The target was a urease accessory protein from the bacterium *Umezawaea*, and the sequence used may be only one domain of it. Proteins of this family help fit nickel into the enzyme urease. The structures and the binding outcomes in these notes were all computed; none was measured at the bench.

Target sequence: MIPGLVQSVLLLATRRFTDRRVTVRLGGSDATMRVAEVDCTLGALGMALGQFDDVRLVVEDVEWADRTARRLAVTCRDVHVNPGPTLVAGPVDVELVLASRDLPDVEVGPDGVLRWAFVPLAPSVEDGELWVTTGFLPLRRRIAVPPLPGGLRLTGVTTRPDEVVLTARSELWRERVPLGSLVKLLRPA

Starting binder, 65 residues: DDDDEEDERAYRRLRRDFDADSWDSLSDAARDAGLSGIEGLVVVAPLPLALGFFFFIQFALDRAR

Backbone model:
Amino acid sequence: MIPGLVQSVLLLATRRFTDRRVTVRLGGSDATMRVAEVDCTLGALGMALGQFDDVRLVVEDVEWADRTARRLAVTCRDVHVNPGPTLVAGPVDVELVLASRDLPDVEVGPDGVLRWAFVPLAPSVEDGELWVTTGFLPLRRRIAVPPLPGGLRLTGVTTRPDEVVLTARSELWRERVPLGSLVKLLRPA
Amino acid sequence: DDDDEEDERAYRRLRRDFDADSWDSLSDAARDAGLSGIEGLVVVAPLPLALGFFFFIQFALDRAR
Repeated sequence: MIPGLVQSVLLLATRRFTDRRVTVRLGGSDATMRVAEVDCTLGALGMALGQFDDVRLVVEDVEWADRTARRLAVTCRDVHVNPGPTLVAGPVDVELVLASRDLPDVEVGPDGVLRWAFVPLAPSVEDGELWVTTGFLPLRRRIAVPPLPGGLRLTGVTTRPDEVVLTARSELWRERVPLGSLVKLLRPA
Repeated sequence: DDDDEEDERAYRRLRRDFDADSWDSLSDAARDAGLSGIEGLVVVAPLPLALGFFFFIQFALDRAR
């Protein structure tokens, strides 16, 4: 297939995936979300070798168990498929957007300020660790984050009107894809 | 420490549950949307990673109470 035609067919397929609500079983319970954006760009060796320069997936209105997230975005660079099959990408960036209602015991207001019991808090990420500082320095608290999957490390936290944004990055992500799952992608419903 | 041991056990449990069921459910979602083959795999595979990030952040925030 000519590279330009392959890209065009791919664009059409990703457009059909966009705006769908999807349900994914994860950790013994269902996660539901709306696909907000799908983008992928073929690499120089093209689809025949399973090489993509960029892959981006954005989901919104994420619900999992009793937790919600406003938006979850992942961008993968230099994606390729090795024998096994193994998916390899790097770097990978993930962005998580939480609304005020998604936060336990704290809130973020229209002014973009995070507060606990009306006390302004300043979140930050330092060397992959999440910290919260009060206006009464040196009062700081580390939020213990367990090892993240896929080699992800926290890179930042930002407050915006009514939301908090957390970011993480992995320099190299490898994932073995179960053969049964790949076969399922080829089957009719 | 008891807290450290409880955190480690909880983490291992979450990682274990994440691997197998995630890929199976993801394949179903991709097929329902009409994505297939290598393109489908490449598009949907980052989702378990992103959901894992979401899950572990929520776990950390719950523990920080």

The starting design was modelled as two helices joined by a short loop. In the second helix, Phe53 sat among the target's Val94, Leu96, Leu148, Leu152, Leu154, Leu166 and Ala168, while Phe54 lay by the target's Trp64 and Arg67. Leu47, Ala50 and Leu51 covered more of the target's nonpolar surface. The first helix was more polar: Asp28 formed a salt bridge with the target's Lys184, and the side chains of Ser25 and Arg31 hydrogen-bonded to the target's backbone. Each round below was compared with the current lead, the best design up to that point.

## Round 1: positions 34 and 59

Two substitutions were made together: glycine 34 to alanine and phenylalanine 59 to histidine. The pair was predicted to bind about as well as the starting design, which stayed the lead. In the loop, Gly34 had only grazed the target's Arg16, and Ala34 only grazed its Ala13. In the second helix, Phe59 had rested on the target's Pro146, whereas His59 found no steady partner. A new salt bridge between Arg15 and the target's Glu175 may have offset that loss.

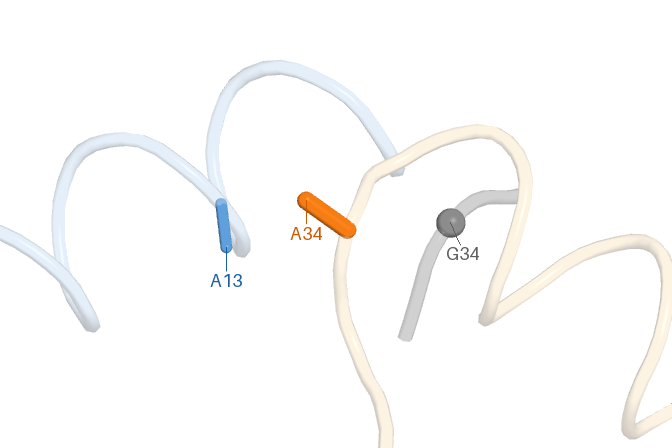
Glycine 34 to alanine, with the old side chain in gray, the new one in orange and the target's Ala13 in blue. In every panel, a dashed line is a polar contact in that particular model; the text follows the consensus of the predictions, so the two can differ.

## Round 2: position 35

The substitution was leucine 35 to lysine, in the loop. It was predicted to improve binding, and the lysine design became the current lead. Leu35 had sat against the target's Ala13 and Phe17; Lys35 lay instead along its Val38 and Cys40. Lysine's long hydrocarbon chain can rest on nonpolar neighbors while its charge stays in water, which may be why it suited this spot.

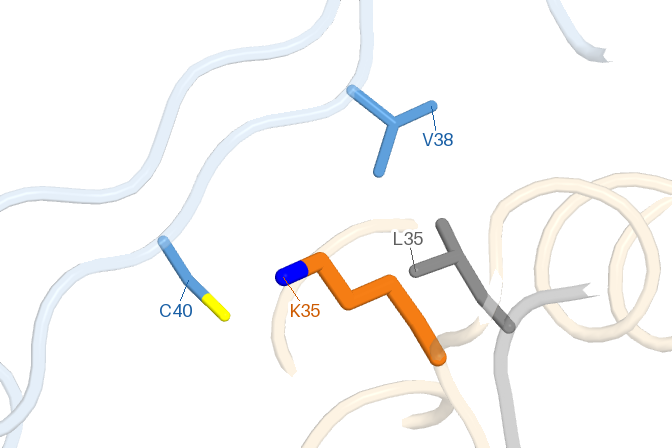
Leucine 35 to lysine, with the old binder laid onto the new pose and the target's Val38 and Cys40 drawn.

## Round 3: positions 20 and 35

Alanine 20 was changed to aspartate, and lysine 35 back to leucine. By the model, this pair was less likely to bind, so the lead was kept. Residue 20, in the first helix, only brushed the target, at Ser181 before and at Pro178 and Ser181 after. Leu35 returned to the target's Ala13 and Phe17 and also met Thr14. The result agreed with round 2 in favoring lysine at 35, though Asp20 may have shared in the loss.

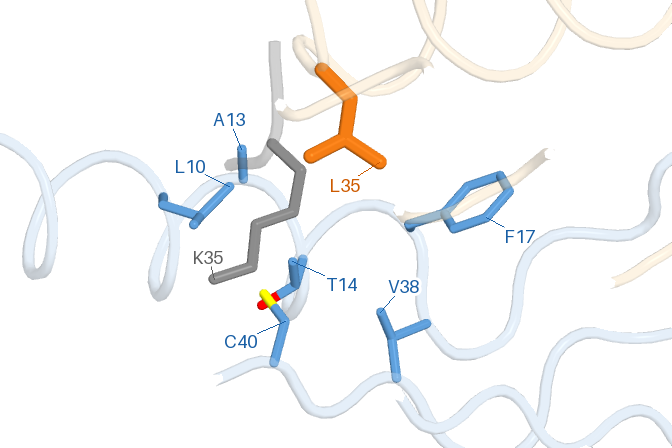
Lysine 35 to leucine, with the target's Leu10, Ala13, Thr14, Phe17, Val38 and Cys40 drawn.

## Round 4: positions 14 and 62

This round paired leucine 14 to serine with aspartate 62 to phenylalanine. It came out behind in the prediction, and the lead did not change. In the first helix, Leu14 had covered the target's Leu26; Ser14 had no steady contact. Near the end of the second helix, Asp62 had held the target's Arg67 in a salt bridge, while Phe62 lay against Arg67 and Pro104. Either loss, of nonpolar cover or of paired charge, could have mattered, and the round could not separate them.

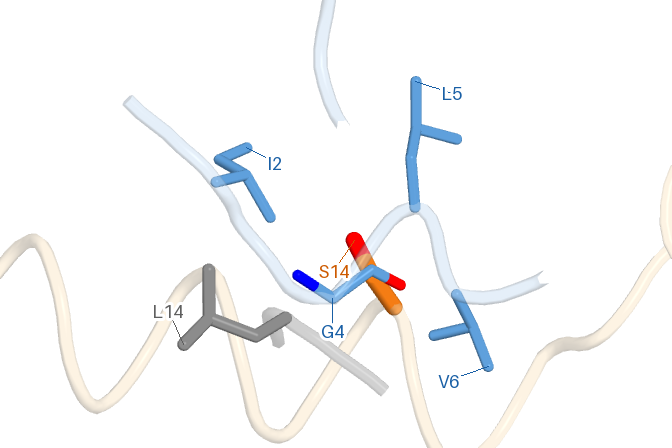
Leucine 14 to serine, with the old binder laid onto the new pose and the target's Ile2, Gly4, Leu5 and Val6 drawn.

## Round 5: positions 48 and 55

Proline 48 became alanine and phenylalanine 55 became valine, both in the second helix. The double change was predicted to improve binding and was carried forward as the current lead. Residue 48 had no steady target contact before or after. Phe55 had leaned on the target's Trp64; the smaller Val55 touched both Trp64 and Leu26. Tyr11 also shifted, and its side chain gained a hydrogen bond to the backbone of the target's Pro147. Alanine is easier to hold in a helix than proline, which may have helped, but the credit could not be divided.

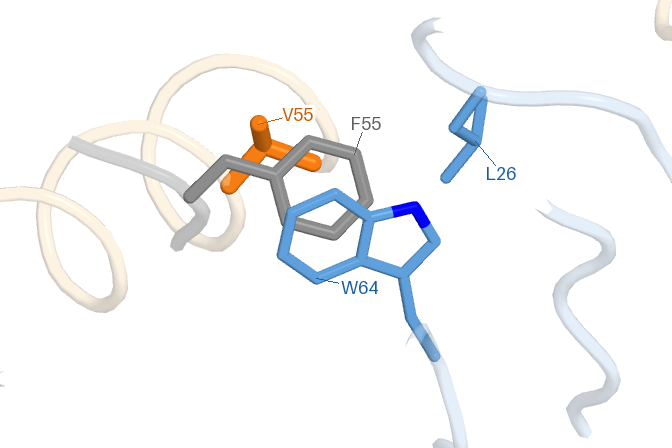
Phenylalanine 55 to valine, with the target's Leu26 and Trp64 drawn.

## Round 6: position 62

Aspartate 62 was changed to glutamine. The model saw no real difference, and the lead stood. The salt bridge to the target's Arg67 gave way to a hydrogen bond and close contact with the same residue. A polar side chain that still engaged Arg67 was apparently enough.

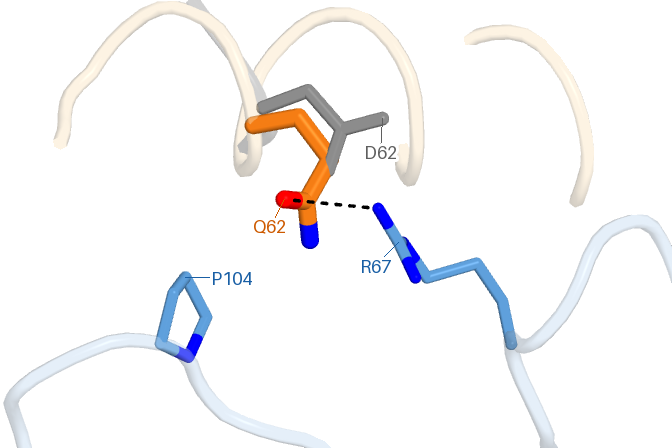
Aspartate 62 to glutamine, with the target's Arg67 and Pro104 drawn.

## Round 7: position 43

The substitution was valine 43 to threonine, in the second helix. Predicted binding was essentially unchanged, so the lead was retained. Both side chains rested on the target's Phe17 and Leu57. Threonine is close to valine in size and shape, which probably explains the tie.

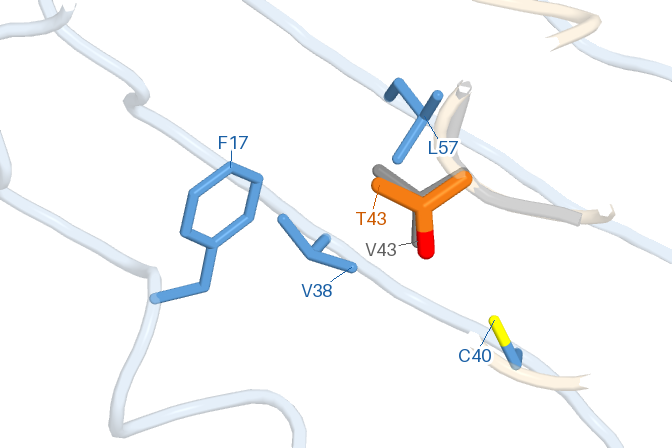
Valine 43 to threonine, with the target's Phe17, Val38, Cys40 and Leu57 drawn.

## Round 8: positions 17 and 45

Aspartate 17 was changed to glutamate and alanine 45 to glycine. Together they made no clear difference in the prediction, and the lead remained. Glu17 kept both the negative charge and the contact with the target's Gly27. Ala45 had lain against the target's Leu87 and Trp173, which Gly45 only skimmed. New contacts from Leu49 to the target's Val92 and from Phe53 to its Leu166 may have made up for this.

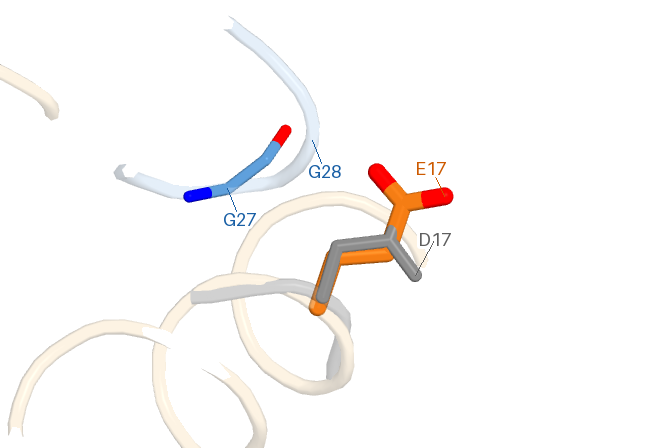
Aspartate 17 to glutamate, with the target's Gly27 and Gly28 drawn.

## Round 9: positions 22 and 39

Serine 22 to aspartate was combined with glutamate 39 to isoleucine. The pair was predicted to impair binding by a large margin, and the lead was kept. Residue 22 made only glancing contact with the target in either form. Glu39 had no steady partner, while Ile39 settled on the target's Leu10. Elsewhere, Trp23 lost its backbone hydrogen bond to the target's Ser181, and Asp21 lost one to the backbone of Gly28. Those losses may have contributed, but the contacts did not fully explain so large a drop.

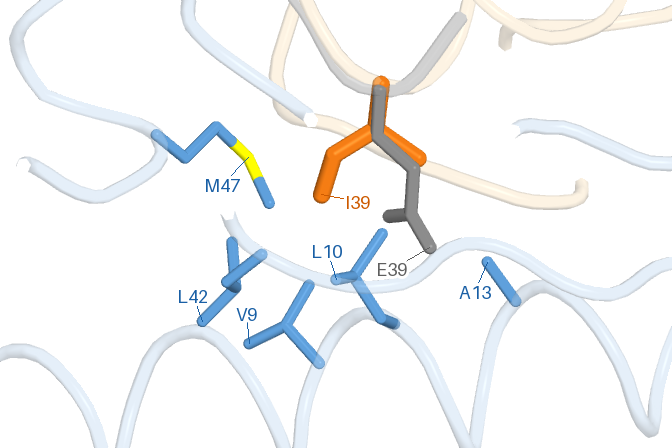
Glutamate 39 to isoleucine, with the target's Val9, Leu10, Ala13, Leu42 and Met47 drawn.

## Round 10: positions 37 and 53

Glycine 37 and phenylalanine 53 were both changed to isoleucine. This version was far less likely to bind, by the model, and was not carried forward. Gly37 had shared a backbone-to-backbone hydrogen bond with the target's Leu185, and Phe53 had touched its Val94, Leu96, Leu148, Leu152, Leu154 and Ala168. The variant's placement was too uncertain for its new contacts to be read. Isoleucine lacks the aromatic ring and may have filled the space around residue 53 poorly, though Ile37 could also have done harm.

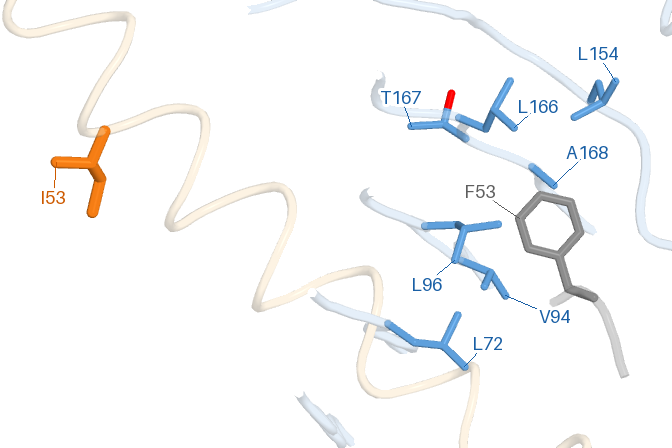
Phenylalanine 53 to isoleucine, with the variant laid onto the earlier design's pose and the target's Leu72, Val94, Leu96, Leu154, Leu166, Thr167 and Ala168 drawn.

## Round 11: position 26

Leucine 26 of the binder was changed to serine, in the first helix. It fell far behind in the prediction, and the lead was unchanged. Leu26 had covered the target's Val24, which Ser26 only grazed. A small polar side chain is a poor substitute for leucine beside valine, though losing that one contact seems too little to account for the whole drop.

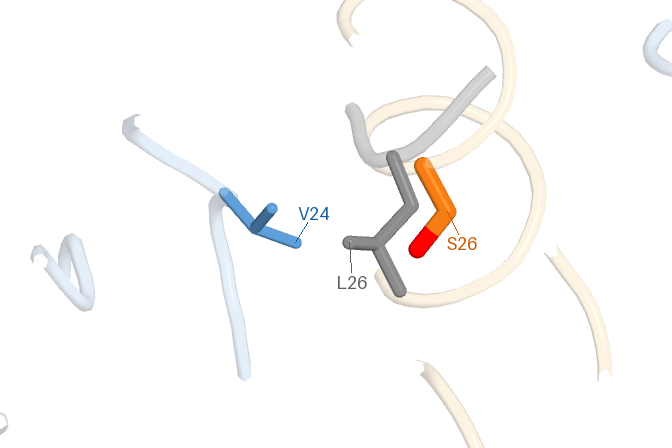
Leucine 26 to serine, with the target's Val24 drawn.

## Round 12: positions 39 and 53

Glutamate 39 was changed to leucine and phenylalanine 53 to arginine. Predicted binding was far worse, and the lead stayed in place. Glu39 had no steady contact to lose, whereas Phe53 had its broad nonpolar surroundings. Again the model could not place the variant reliably. A positive charge among those nonpolar residues was a likely cause, though Leu39 was not tested alone.

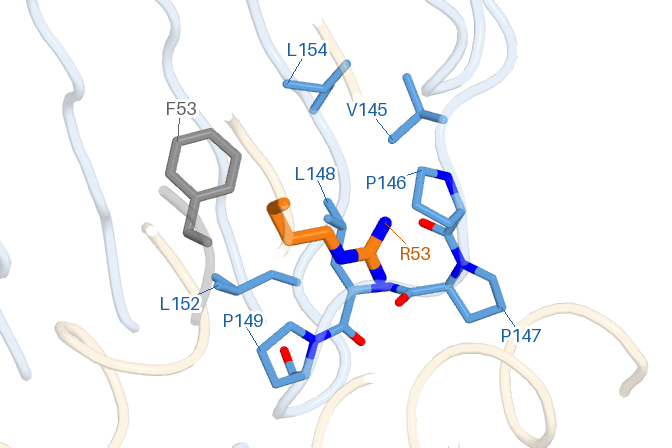
Phenylalanine 53 to arginine, with the variant laid onto the earlier design's pose and the target's Val145, Pro146, Pro147, Leu148, Pro149, Leu152 and Leu154 drawn.

## Round 13: positions 31 and 56

Arginine 31 was changed to tryptophan and phenylalanine 56 to isoleucine. The combination was predicted to bind much more weakly, so the lead held. The side chain of Arg31 had hydrogen-bonded to the backbone of the target's Lys184, Arg187 and Pro188, despite the like charge of Arg187 nearby. Trp31 lay on Arg187 and Ala189 without those bonds. Ile56 touched the target's Pro146 and Leu148 more firmly than Phe56 had. The lost hydrogen bonds were the likelier cause, but the pair was not separated.

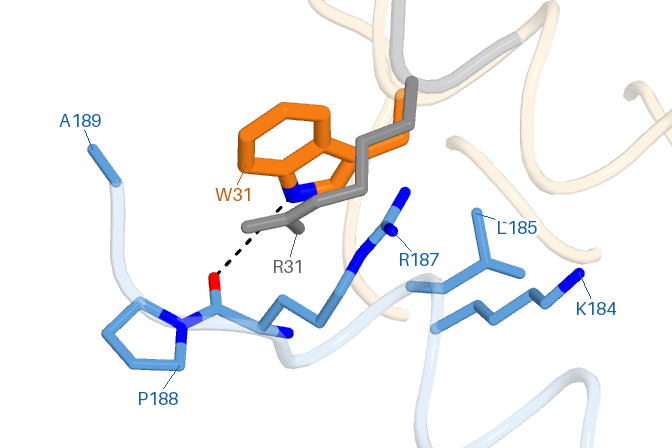
Arginine 31 to tryptophan, with the target's Lys184, Leu185, Arg187, Pro188 and Ala189 drawn.

## Round 14: position 24

Aspartate 24 was changed to glutamine, in the first helix. It ranked level with the lead, which was kept. Asp24 had formed a salt bridge with the target's Lys184; Gln24 rested on Gly180 instead. Asp28 also paired with Lys184, so one of the two charges may have been dispensable.

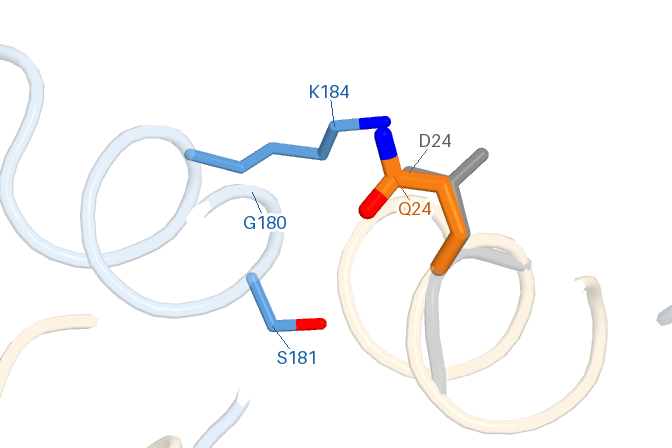
Aspartate 24 to glutamine, with the target's Gly180, Ser181 and Lys184 drawn.

## Round 15: position 55

Valine 55 was changed to isoleucine. The prediction barely moved, and valine stayed in the lead. Both side chains met the target's Leu26 and Trp64. The two are similar nonpolar residues, and the extra carbon apparently brought no advantage.

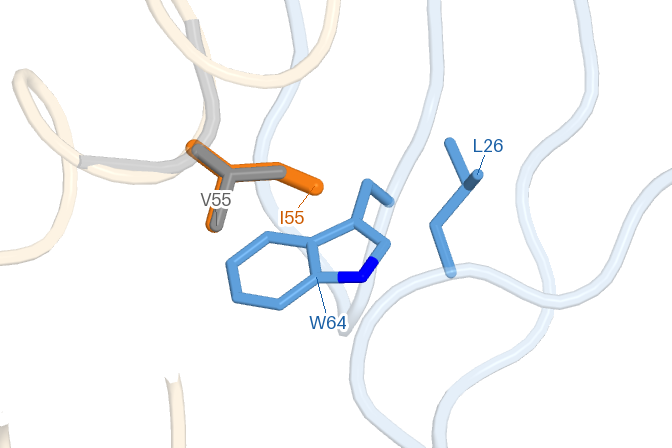
Valine 55 to isoleucine, with the target's Leu26 and Trp64 drawn.

## Round 16: position 28

Aspartate 28 was changed to alanine. Once more, predicted binding was about the same, and the lead was unchanged. The salt bridge to the target's Lys184 was gone, though Ala28 still touched that residue. Asp24 could pair with the same lysine, which may have softened the loss.

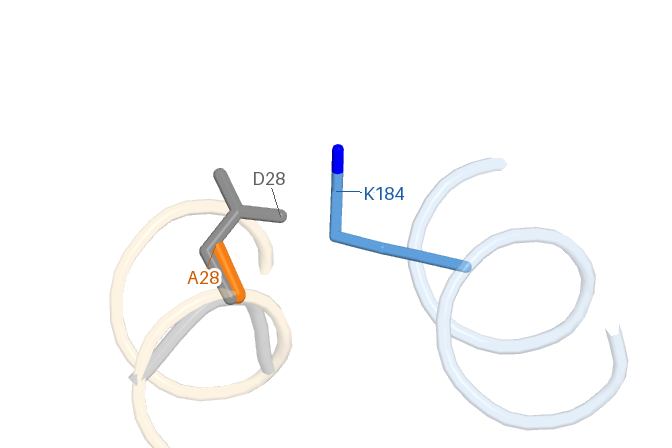
Aspartate 28 to alanine, with the target's Lys184 drawn.

## Round 17: positions 17 and 52

Aspartate 17 was changed to asparagine and glycine 52 to isoleucine. The pair was predicted to impair binding, and the lead was not replaced. Asn17 stayed on the target's Gly27 and added a backbone-to-backbone hydrogen bond. Gly52 had only skimmed the target's Pro149, while Ile52 sat firmly on it. Tyr11, however, lost its contact with Pro146 and its hydrogen bond to the backbone of Pro147. The bulk of Ile52 may have disturbed the fit, but neither change was tested alone.

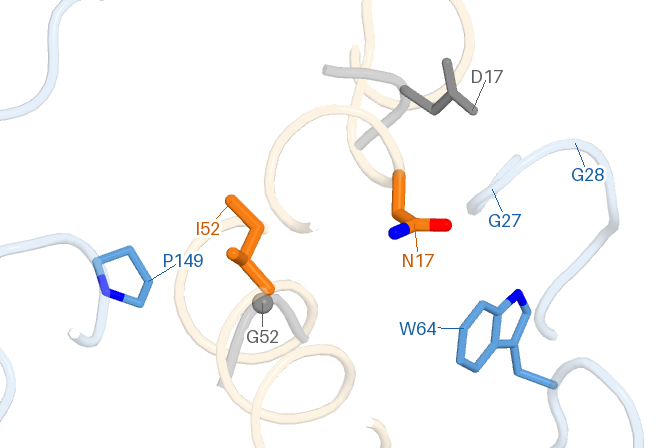
Aspartate 17 to asparagine and glycine 52 to isoleucine, with the target's Gly27, Gly28, Trp64 and Pro149 drawn.

## The final design

The best design overall was the lead from round 5, which differed from the start by Lys35, Ala48 and Val55. It was predicted to bind far better than the starting design, and its modelled interface was confident.

Final binder: DDDDEEDERAYRRLRRDFDADSWDSLSDAARDAGKSGIEGLVVVAPLALALGFFVFIQFALDRAR

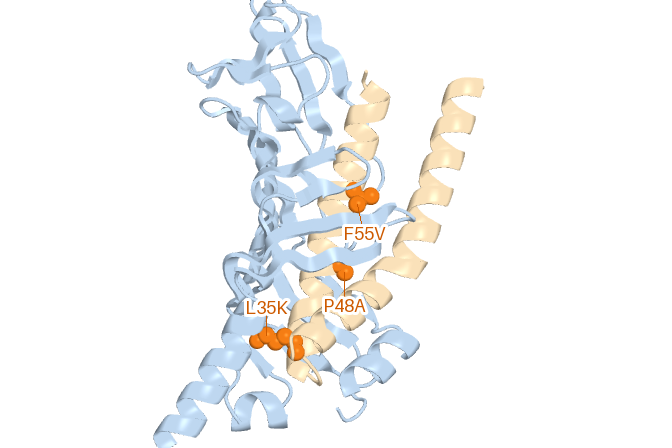
The whole final complex, with the target in pale blue, the binder in pale orange and the side chains that differ from the start as orange spheres.

## What this target wants from a binder

The predictions favor a nonpolar second helix centered on Phe53, facing the target's Val94, Leu96, Leu148, Leu152 and Leu154. Isoleucine and arginine there both came with large predicted losses, each alongside a second change. Position 55 favors a modest nonpolar side chain against the target's Leu26 and Trp64: valine and isoleucine were equal, and valine replaced phenylalanine in a pair that gained.

On the first helix, Leu26 should stay nonpolar beside the target's Val24, the clearest single-change result. Leucine at 14 and arginine at 31 also look worth keeping, with less certainty, because their replacements were tested in pairs. In the loop, lysine at 35 is favored over leucine.

The polar rim was more forgiving. Position 62 accepted aspartate or glutamine near the target's Arg67, and either Asp24 or Asp28 could be replaced singly without a clear predicted cost. Losing both was never tested.

The predictions advise against polar or charged side chains in the nonpolar center. They also urge caution with isoleucine at 52 and with isoleucine or leucine at 39, since added nonpolar bulk there appeared only in losing pairs.